The target was a YybH family protein from Caulobacteraceae.

Target sequence: MNRIEMKEFADSWISGWNNHDLDSILAHYEEDIVLYSPMIVPVTGEAKSSVTGRVALRAYWKQALKLAPDLQFDLQSVLLGNDALTILYRNQVGRAASETFVFTEKNLVALSVATYATPQSIEDRRLTAVECQ

Starting nanobody, numbered sequentially like the target: QVQLQESGGGLEQPGGSLRLSCATSGVFALMDALGWYRQAPGKQRELVATFLMGLIRKYADFVEGRFTISRDNAKNTVYLQMNGLRPEDTAVYYCHARIDDVLKGKEYDYWGQGTQVTVSS

This is the structural model for those sequences.
């Protein structure tokens, strides 16, 4: 996947989510896709860390959009790898998130991992030791 | 330090409507939960509705589609639209925010002072 194709994928993925168009999003994915996301438990109520298969993924995402009908993503950056990329974005409340994609030779997503920024206290307690002196 | 201020409570008839507001001093992007709890006299405080991870809405089963949580990110305000009010909805309603500091294994919970909702019997 070249840099132009990676940018086109990222724009399409963000646009698909912002239009709540699951068909457009899922068109990028392999039938046996595996998605890891911390949102699976709160959305499904099931104690599992992944969803496997495009049918199950559609069902999971449909439920997520029902619970988050105002979902909107703001693309921040795209980080490039070999047959992989990461989309950095902010959601509708400004929370930073990332999703990493691993592509097959057909440029379809075989593996995806979603992560979210760590919560912080009102006081930033991850200051360096020098700042804490 | 997150400050939460509720408003919009009052007296209503069965089947009536109220809209609660909670002004927050915090940044929504850092809140792992932001929403509403209630407490009737002699009962434990219970979840009504909340946003989780700034993203998904969760409702208690007793809401039965009657209440809707919403937010205005520009005003740092969360709302609870309460329709089809019943006498059993009578309680003090509290705005709640949670920030989880995963790296330190600490949870911070913030509560407003509460606003009284009374539904006549």
């Amino acid at each position: 996947m070249n840099r132009i194709e990676m940018k086109e994928f990222a724009d399409s993925w963000i646009s698909g989510w912002n239009n709540h168009d699951l068909d457009s999003i899922l068109a990028h994915y392999e039938e046996d896709i595996v998605l890891y996301s911390p949102m699976i438990v709160p959305v499904t109520g099931e104690a599992k860390s992944s969803v496997t298969g495009r049918v199950a993924l559609r069902a999971y995402w449909k439920q997520a959009l029902k619970l988050a009908p105002d979902l909107q993503f703001d693309l921040q950056s795209v980080l490039l790898g070999n047959d992989a990329l990461t989309i950095l974005y902010r959601n509708q409340v400004g929370r930073a998130a990332s999703e990493t994609f691993v592509f097959t030779e057909k440029n379809l997503v075989a593996l995806s991992v979603a992560t979210y920024a760590t919560p912080q206290s009102i006081e930033d307690r991850r200051l360096t030791a020098v700042e804490c002196q | 330090q997150v400050q939460l201020q509720e408003s919009g409570g009052g007296l209503e008839q069965p089947g009536g409507s109220l809209r609660l507001s909670c002004a927050t001093s915090g940044v929504f992007a850092l809140m792992d939960a932001l929403g509403w709890y209630r407490q009737a006299p002699g009962k434990q405080r219970e979840l009504v509705a909340t946003f989780l991870m700034g993203l998904i809405r969760k409702y208690a089963d007793f809401v039965e589609g009657r209440f809707t949580i919403s937010r205005d990110n520009a005003k740092n305000t969360v709302y609870l639209q309460m329709n089809g009010l019943r006498p059993e909805d009578t309680a003090v309603y509290y705005c709640h925010a949670r920030i989880d500091d995963v790296l330190k294994g600490k949870e911070y919970d913030y509560w407003g002072q509460g606003t009284q909702v009374t539904v006549s019997s």

All structures and binding effects here were computed, and experiments would be needed to confirm them.

The first trial was D101L, in the binder's CDR3, where the aspartate only grazed target P119 and S121. Where this replacement was made, predicted affinity climbed, and the design became the parent, the running best on which further trials were built. Leucine settled against both residues, while binder V27 and L30 picked up target T128 and L127. A greasy side chain probably suited the proline ring better than a charge that prefers water.

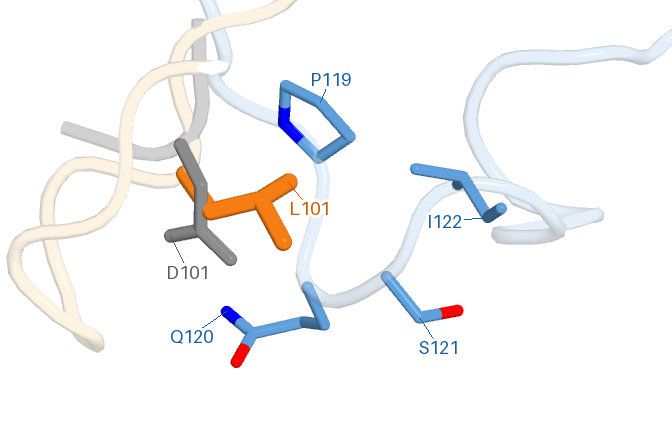
D101L beside target P119, Q120, S121 and I122, with the old side chain gray, the new one orange and the target's residues blue. In every panel, a dashed line is a polar contact in that particular model; some don't hold up in repeat predictions, and the text doesn't count them.

Next came M53F in CDR2, where methionine lay against target M39, R95 and Y116. The computed binding call was a large loss. No reliable pose emerged, but a rigid ring may have been unable to follow the path of the flexible methionine.

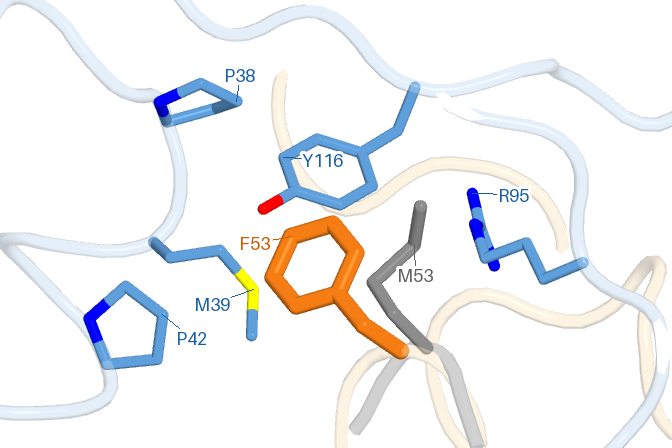
M53F with target M39, R95 and Y116.

L55S, also in CDR2, replaced a leucine touching target A68 and L71. This mutant showed greatly diminished predicted binding, and its placement was uncertain. Serine, small and polar, presumably offered too little nonpolar surface.

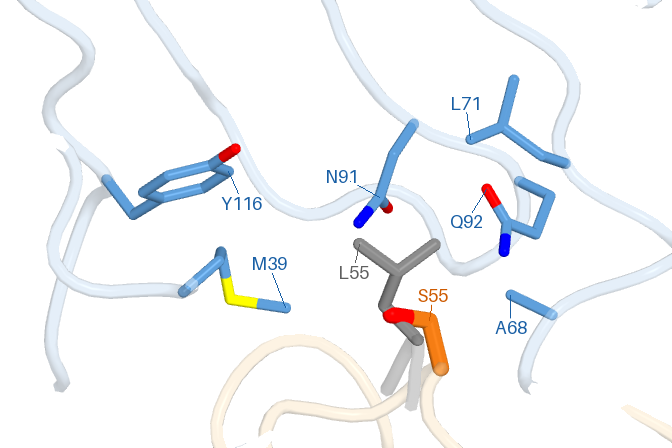
L55S near target A68, L71 and N91.

V102I added one carbon to a CDR3 valine resting on target T118. Binding under this replacement was predicted to be severely impaired. The complex could not be modelled with confidence, and that lone contact did not explain so large an effect.

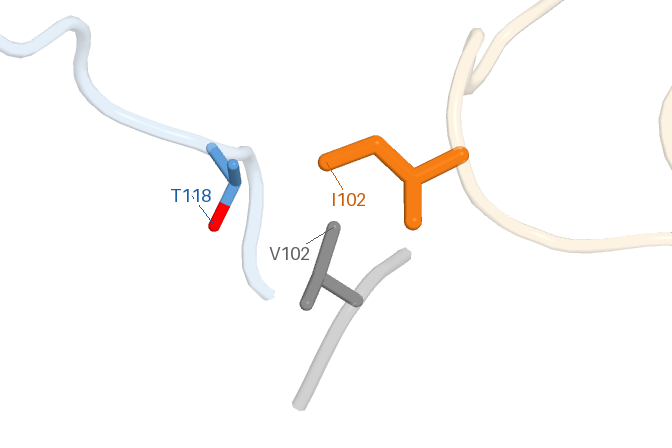
V102I laid onto the parent's pose, beside target T118.

L101V shortened the binder leucine that sat against target P119 and S121. With valine there, modelled affinity slipped. The new residue merely brushed P119 and Q120. In CDR2, L55 traded target A68 for M39, and M53 lost target R95 and Y116. Valine was just as nonpolar, but apparently lacked the reach.

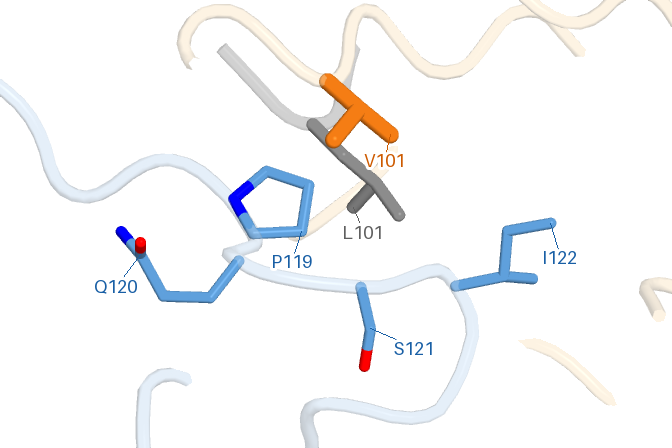
L101V near target P119, Q120 and S121.

D32P, in CDR1, replaced an aspartate that formed a salt bridge with target R95. The predicted verdict was a heavy loss, with no dependable pose. Proline removed the charge, but it also restricts the backbone and lacks an amide hydrogen. It may therefore have disturbed neighboring binder M31, whose backbone had hydrogen bonded to R95 in the starting design.

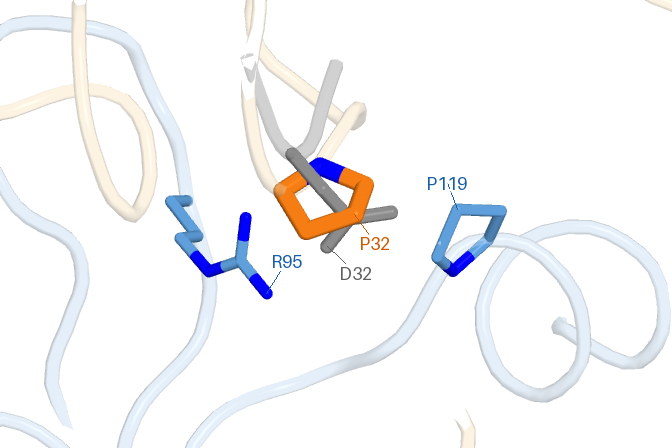
D32P with target R95 and P119.

V102Y returned to the binder valine on target T118. The mutant's computed binding was diminished, and its position on the target remained unsettled. Both larger residues had done worse than valine, perhaps for lack of room, although size could not explain why tyrosine cost less than isoleucine.

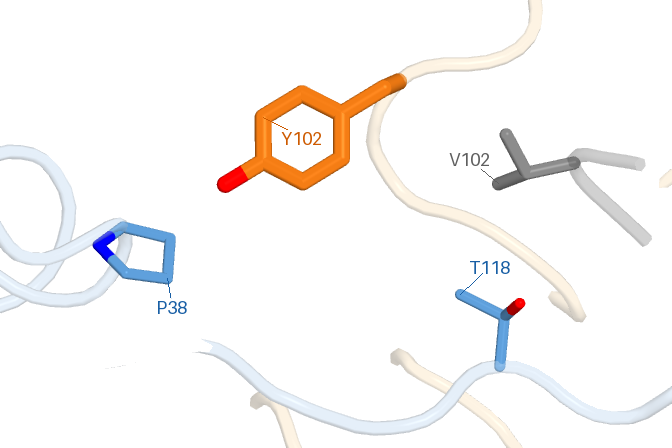
V102Y laid onto the parent's pose, near target P38 and T118.

L103I moved a branch in a CDR3 leucine that had no lasting contact with the target. Predicted binding under this replacement was badly impaired, and no trustworthy complex was obtained. The contacts offered no explanation, though branching next to the backbone might have altered the loop's shape.

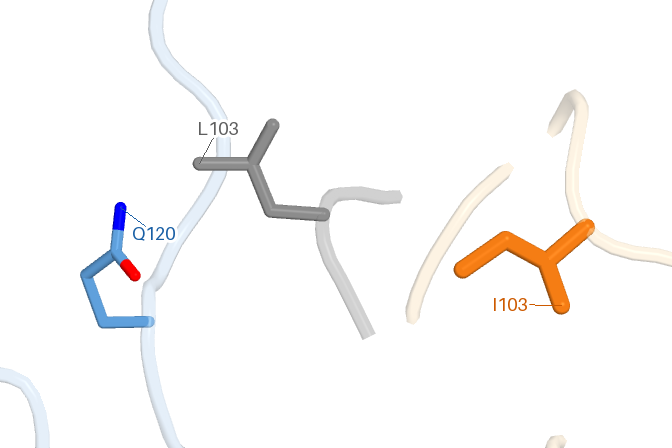
L103I laid onto the parent's pose, near target Q120.

I56V took one carbon from a CDR2 isoleucine nestled against target V43 and L67. Where it was made, expected affinity fell sharply. The binder could not be placed reliably, but valine plausibly left this hydrophobic patch underfilled.

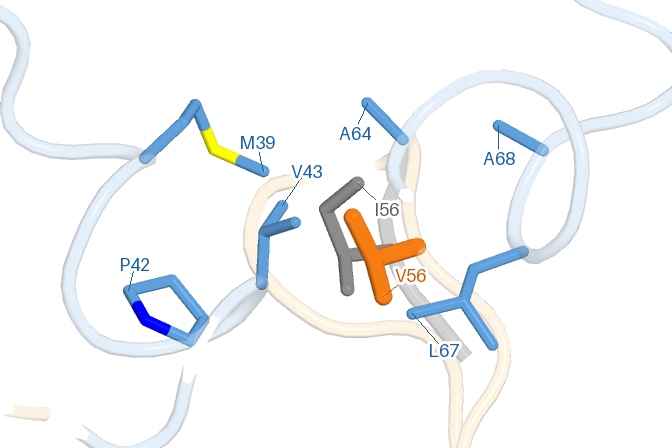
I56V among target M39, V43, A64 and L67.

G54K put a long, charged side chain on a CDR2 glycine that lightly touched target Q92 and V93. The computed call was a large loss, without a credible pose. Lysine may have crowded the target or brought a positive charge too near its R95, and the loop may have needed glycine's backbone freedom.

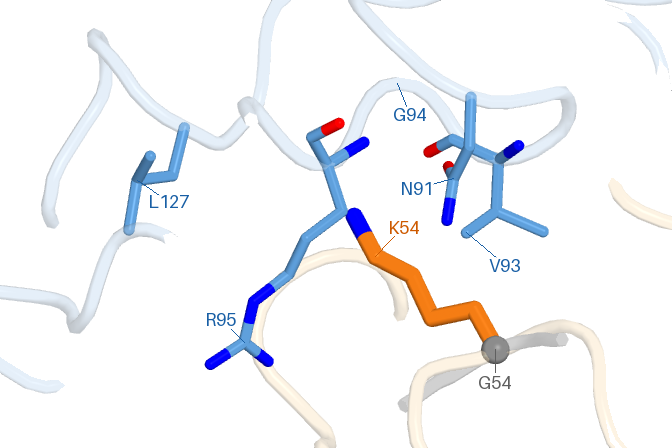
G54K laid onto the parent's pose, near target N91, V93 and R95.

M53Q revisited the binder methionine lying against target M39, R95 and Y116. This mutant's predicted binding was much diminished, and the geometry was left uncertain. Glutamine has similar length but is polar, whereas phenylalanine had been nonpolar but bulky. Together they suggested a site that favored a side chain both slender and hydrophobic.

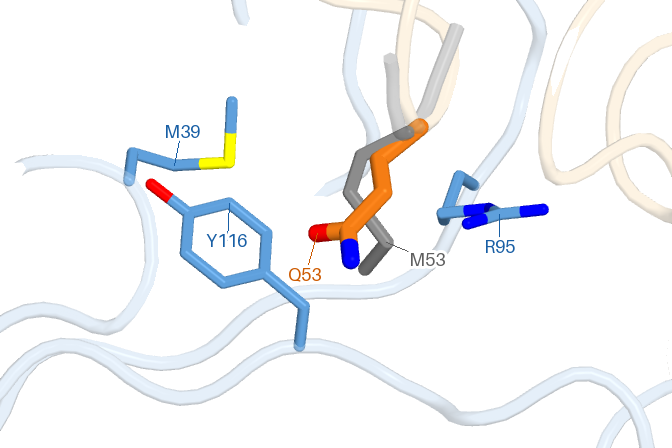
M53Q with target M39, R95 and Y116.

I56F put an aromatic ring in place of the binder isoleucine on target V43 and L67. Binding under this replacement was predicted to be greatly improved, and the design became the parent. Phenylalanine kept both contacts and added target M39, A64 and A68. Binder L55 gained target N91, while binder L30 lost target L127 and binder M53 lost target R95 and Y116. The ring probably filled a hydrophobic hollow between helical residues that isoleucine had only partly occupied, consistent with the decline seen for the smaller valine.

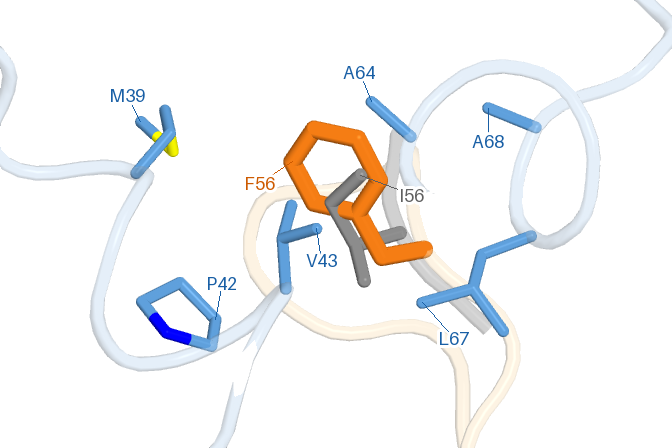
I56F among target M39, P42, V43, A64, L67 and A68.

L55R replaced the binder leucine, which now touched target L71 and N91. With arginine there, modelled affinity dropped steeply, and no convincing pose was found. A long, charged side chain was probably hard to accommodate beside the nonpolar L71.

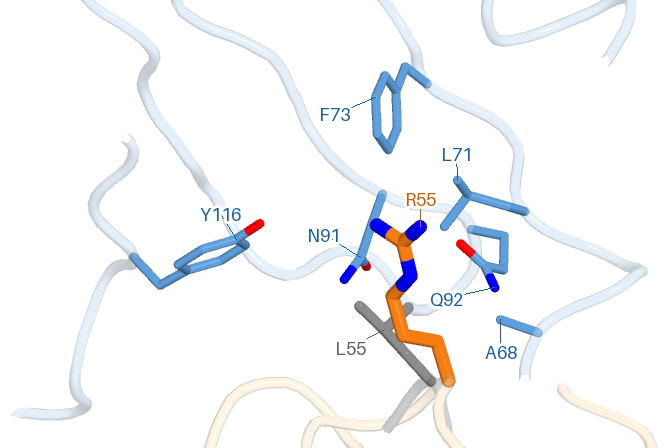
L55R laid onto the parent's pose, near target L71, F73 and N91.

L101F enlarged the CDR3 leucine that met target P119 and S121. The predicted call was a severe loss. The ring found no steady partner. Binder M53 gained target P42 and binder I99 gained target P119, but binder R57 lost a hydrogen bond to the backbone of target L67. With aspartate, valine and phenylalanine all behind leucine, the site seemed to select for shape as well as greasiness.

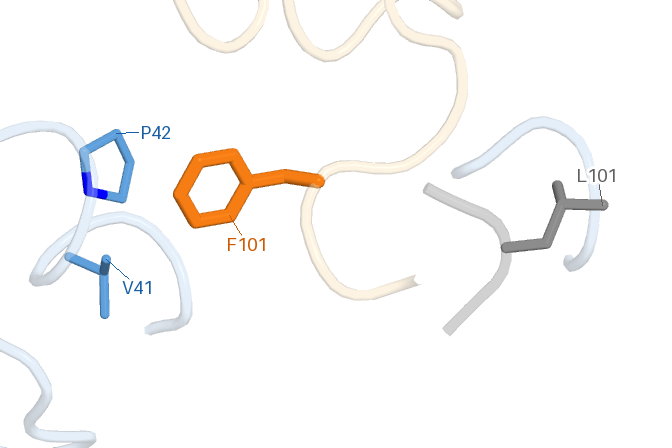
L101F with the old binder laid onto the new pose, near target V41 and P42.

L55Y exchanged the binder leucine on target L71 and N91 for tyrosine. The mutant's computed binding was strongly diminished. Tyrosine kept both partners and reached target F73 and Y116. Binder M53 gained target R95 and a backbone hydrogen bond to N91, and binder V102 regained target T118. However, binder L52 lost target P42, and binder R57 lost a hydrogen bond to the target's L67 backbone. The ring may have won its contacts by pushing CDR2 out of its preferred seat.

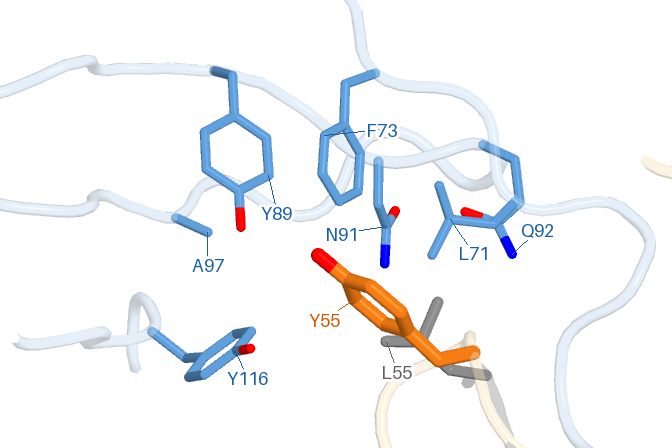
L55Y among target L71, F73, N91 and Y116.

L55V shortened that same leucine, in contact with target L71 and N91. Predicted binding under this replacement was improved, and it was kept. Valine lay against target Q92 and V93 instead. Binder L30 recovered target L127, while binder D32 gave up its salt bridge with target R95. A compact nonpolar residue perhaps fitted best beside the binder's enlarged F56, avoiding the bulk of tyrosine and arginine and the polarity of serine, although serine had been tried only beside I56.

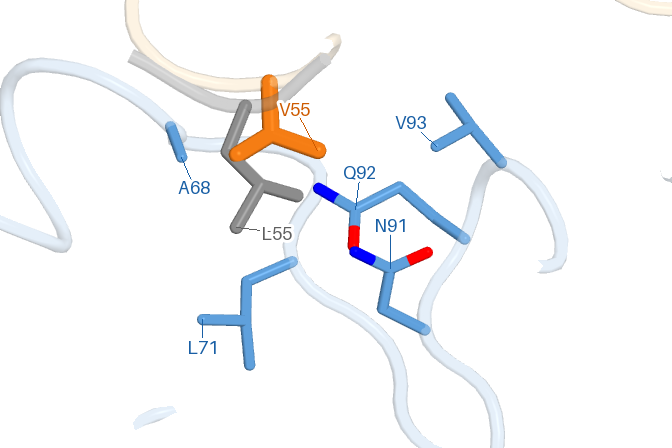
L55V near target L71, N91, Q92 and V93.

The best design overall carried D101L, I56F and L55V. It was predicted to bind far better than the starting nanobody, with a confidently modelled interface.

Final sequence: QVQLQESGGGLEQPGGSLRLSCATSGVFALMDALGWYRQAPGKQRELVATFLMGVFRKYADFVEGRFTISRDNAKNTVYLQMNGLRPEDTAVYYCHARIDLVLKGKEYDYWGQGTQVTVSS

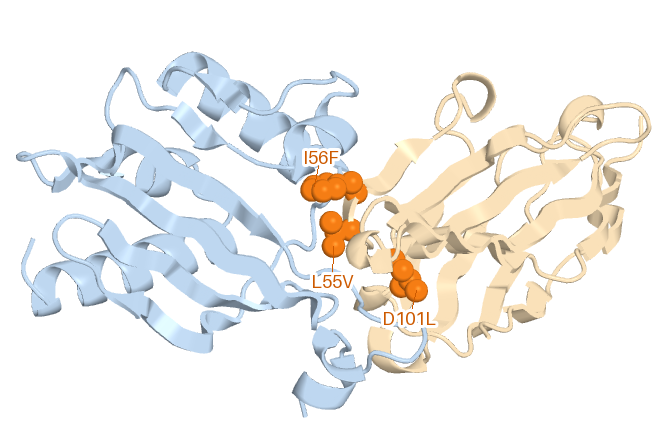
The final complex, with the target pale blue, the binder pale orange and the side chains that differ from the start as orange spheres.

What the predictions favored against this target was, above all, well-fitted hydrophobic packing. They favored a large aromatic at binder position 56 to cover target M39, V43, A64, L67 and A68, a small nonpolar residue at 55 against target Q92 and V93, and methionine at 53 against target M39. In CDR3 they favored leucine at 101, lying on target P119, S121 and I122.

Polar contacts framed this packing, though their positions were never varied. Binder R57 and R71 formed salt bridges with target D70, R57 hydrogen bonded to the target's L67 backbone, and the backbones of binder A29 and M31 held target R95. The D32 salt bridge appeared dispensable.

The predictions argued against shrinking position 56, against polar or aromatic residues at 53 and 55, and against shortening or enlarging L101. They also disfavored proline at 32, lysine at 54 and even conservative replacements at 102 and 103. Extra contacts alone did not ensure better predicted binding; the gains seemed to come from side chains matched in size and shape to their patch of the target.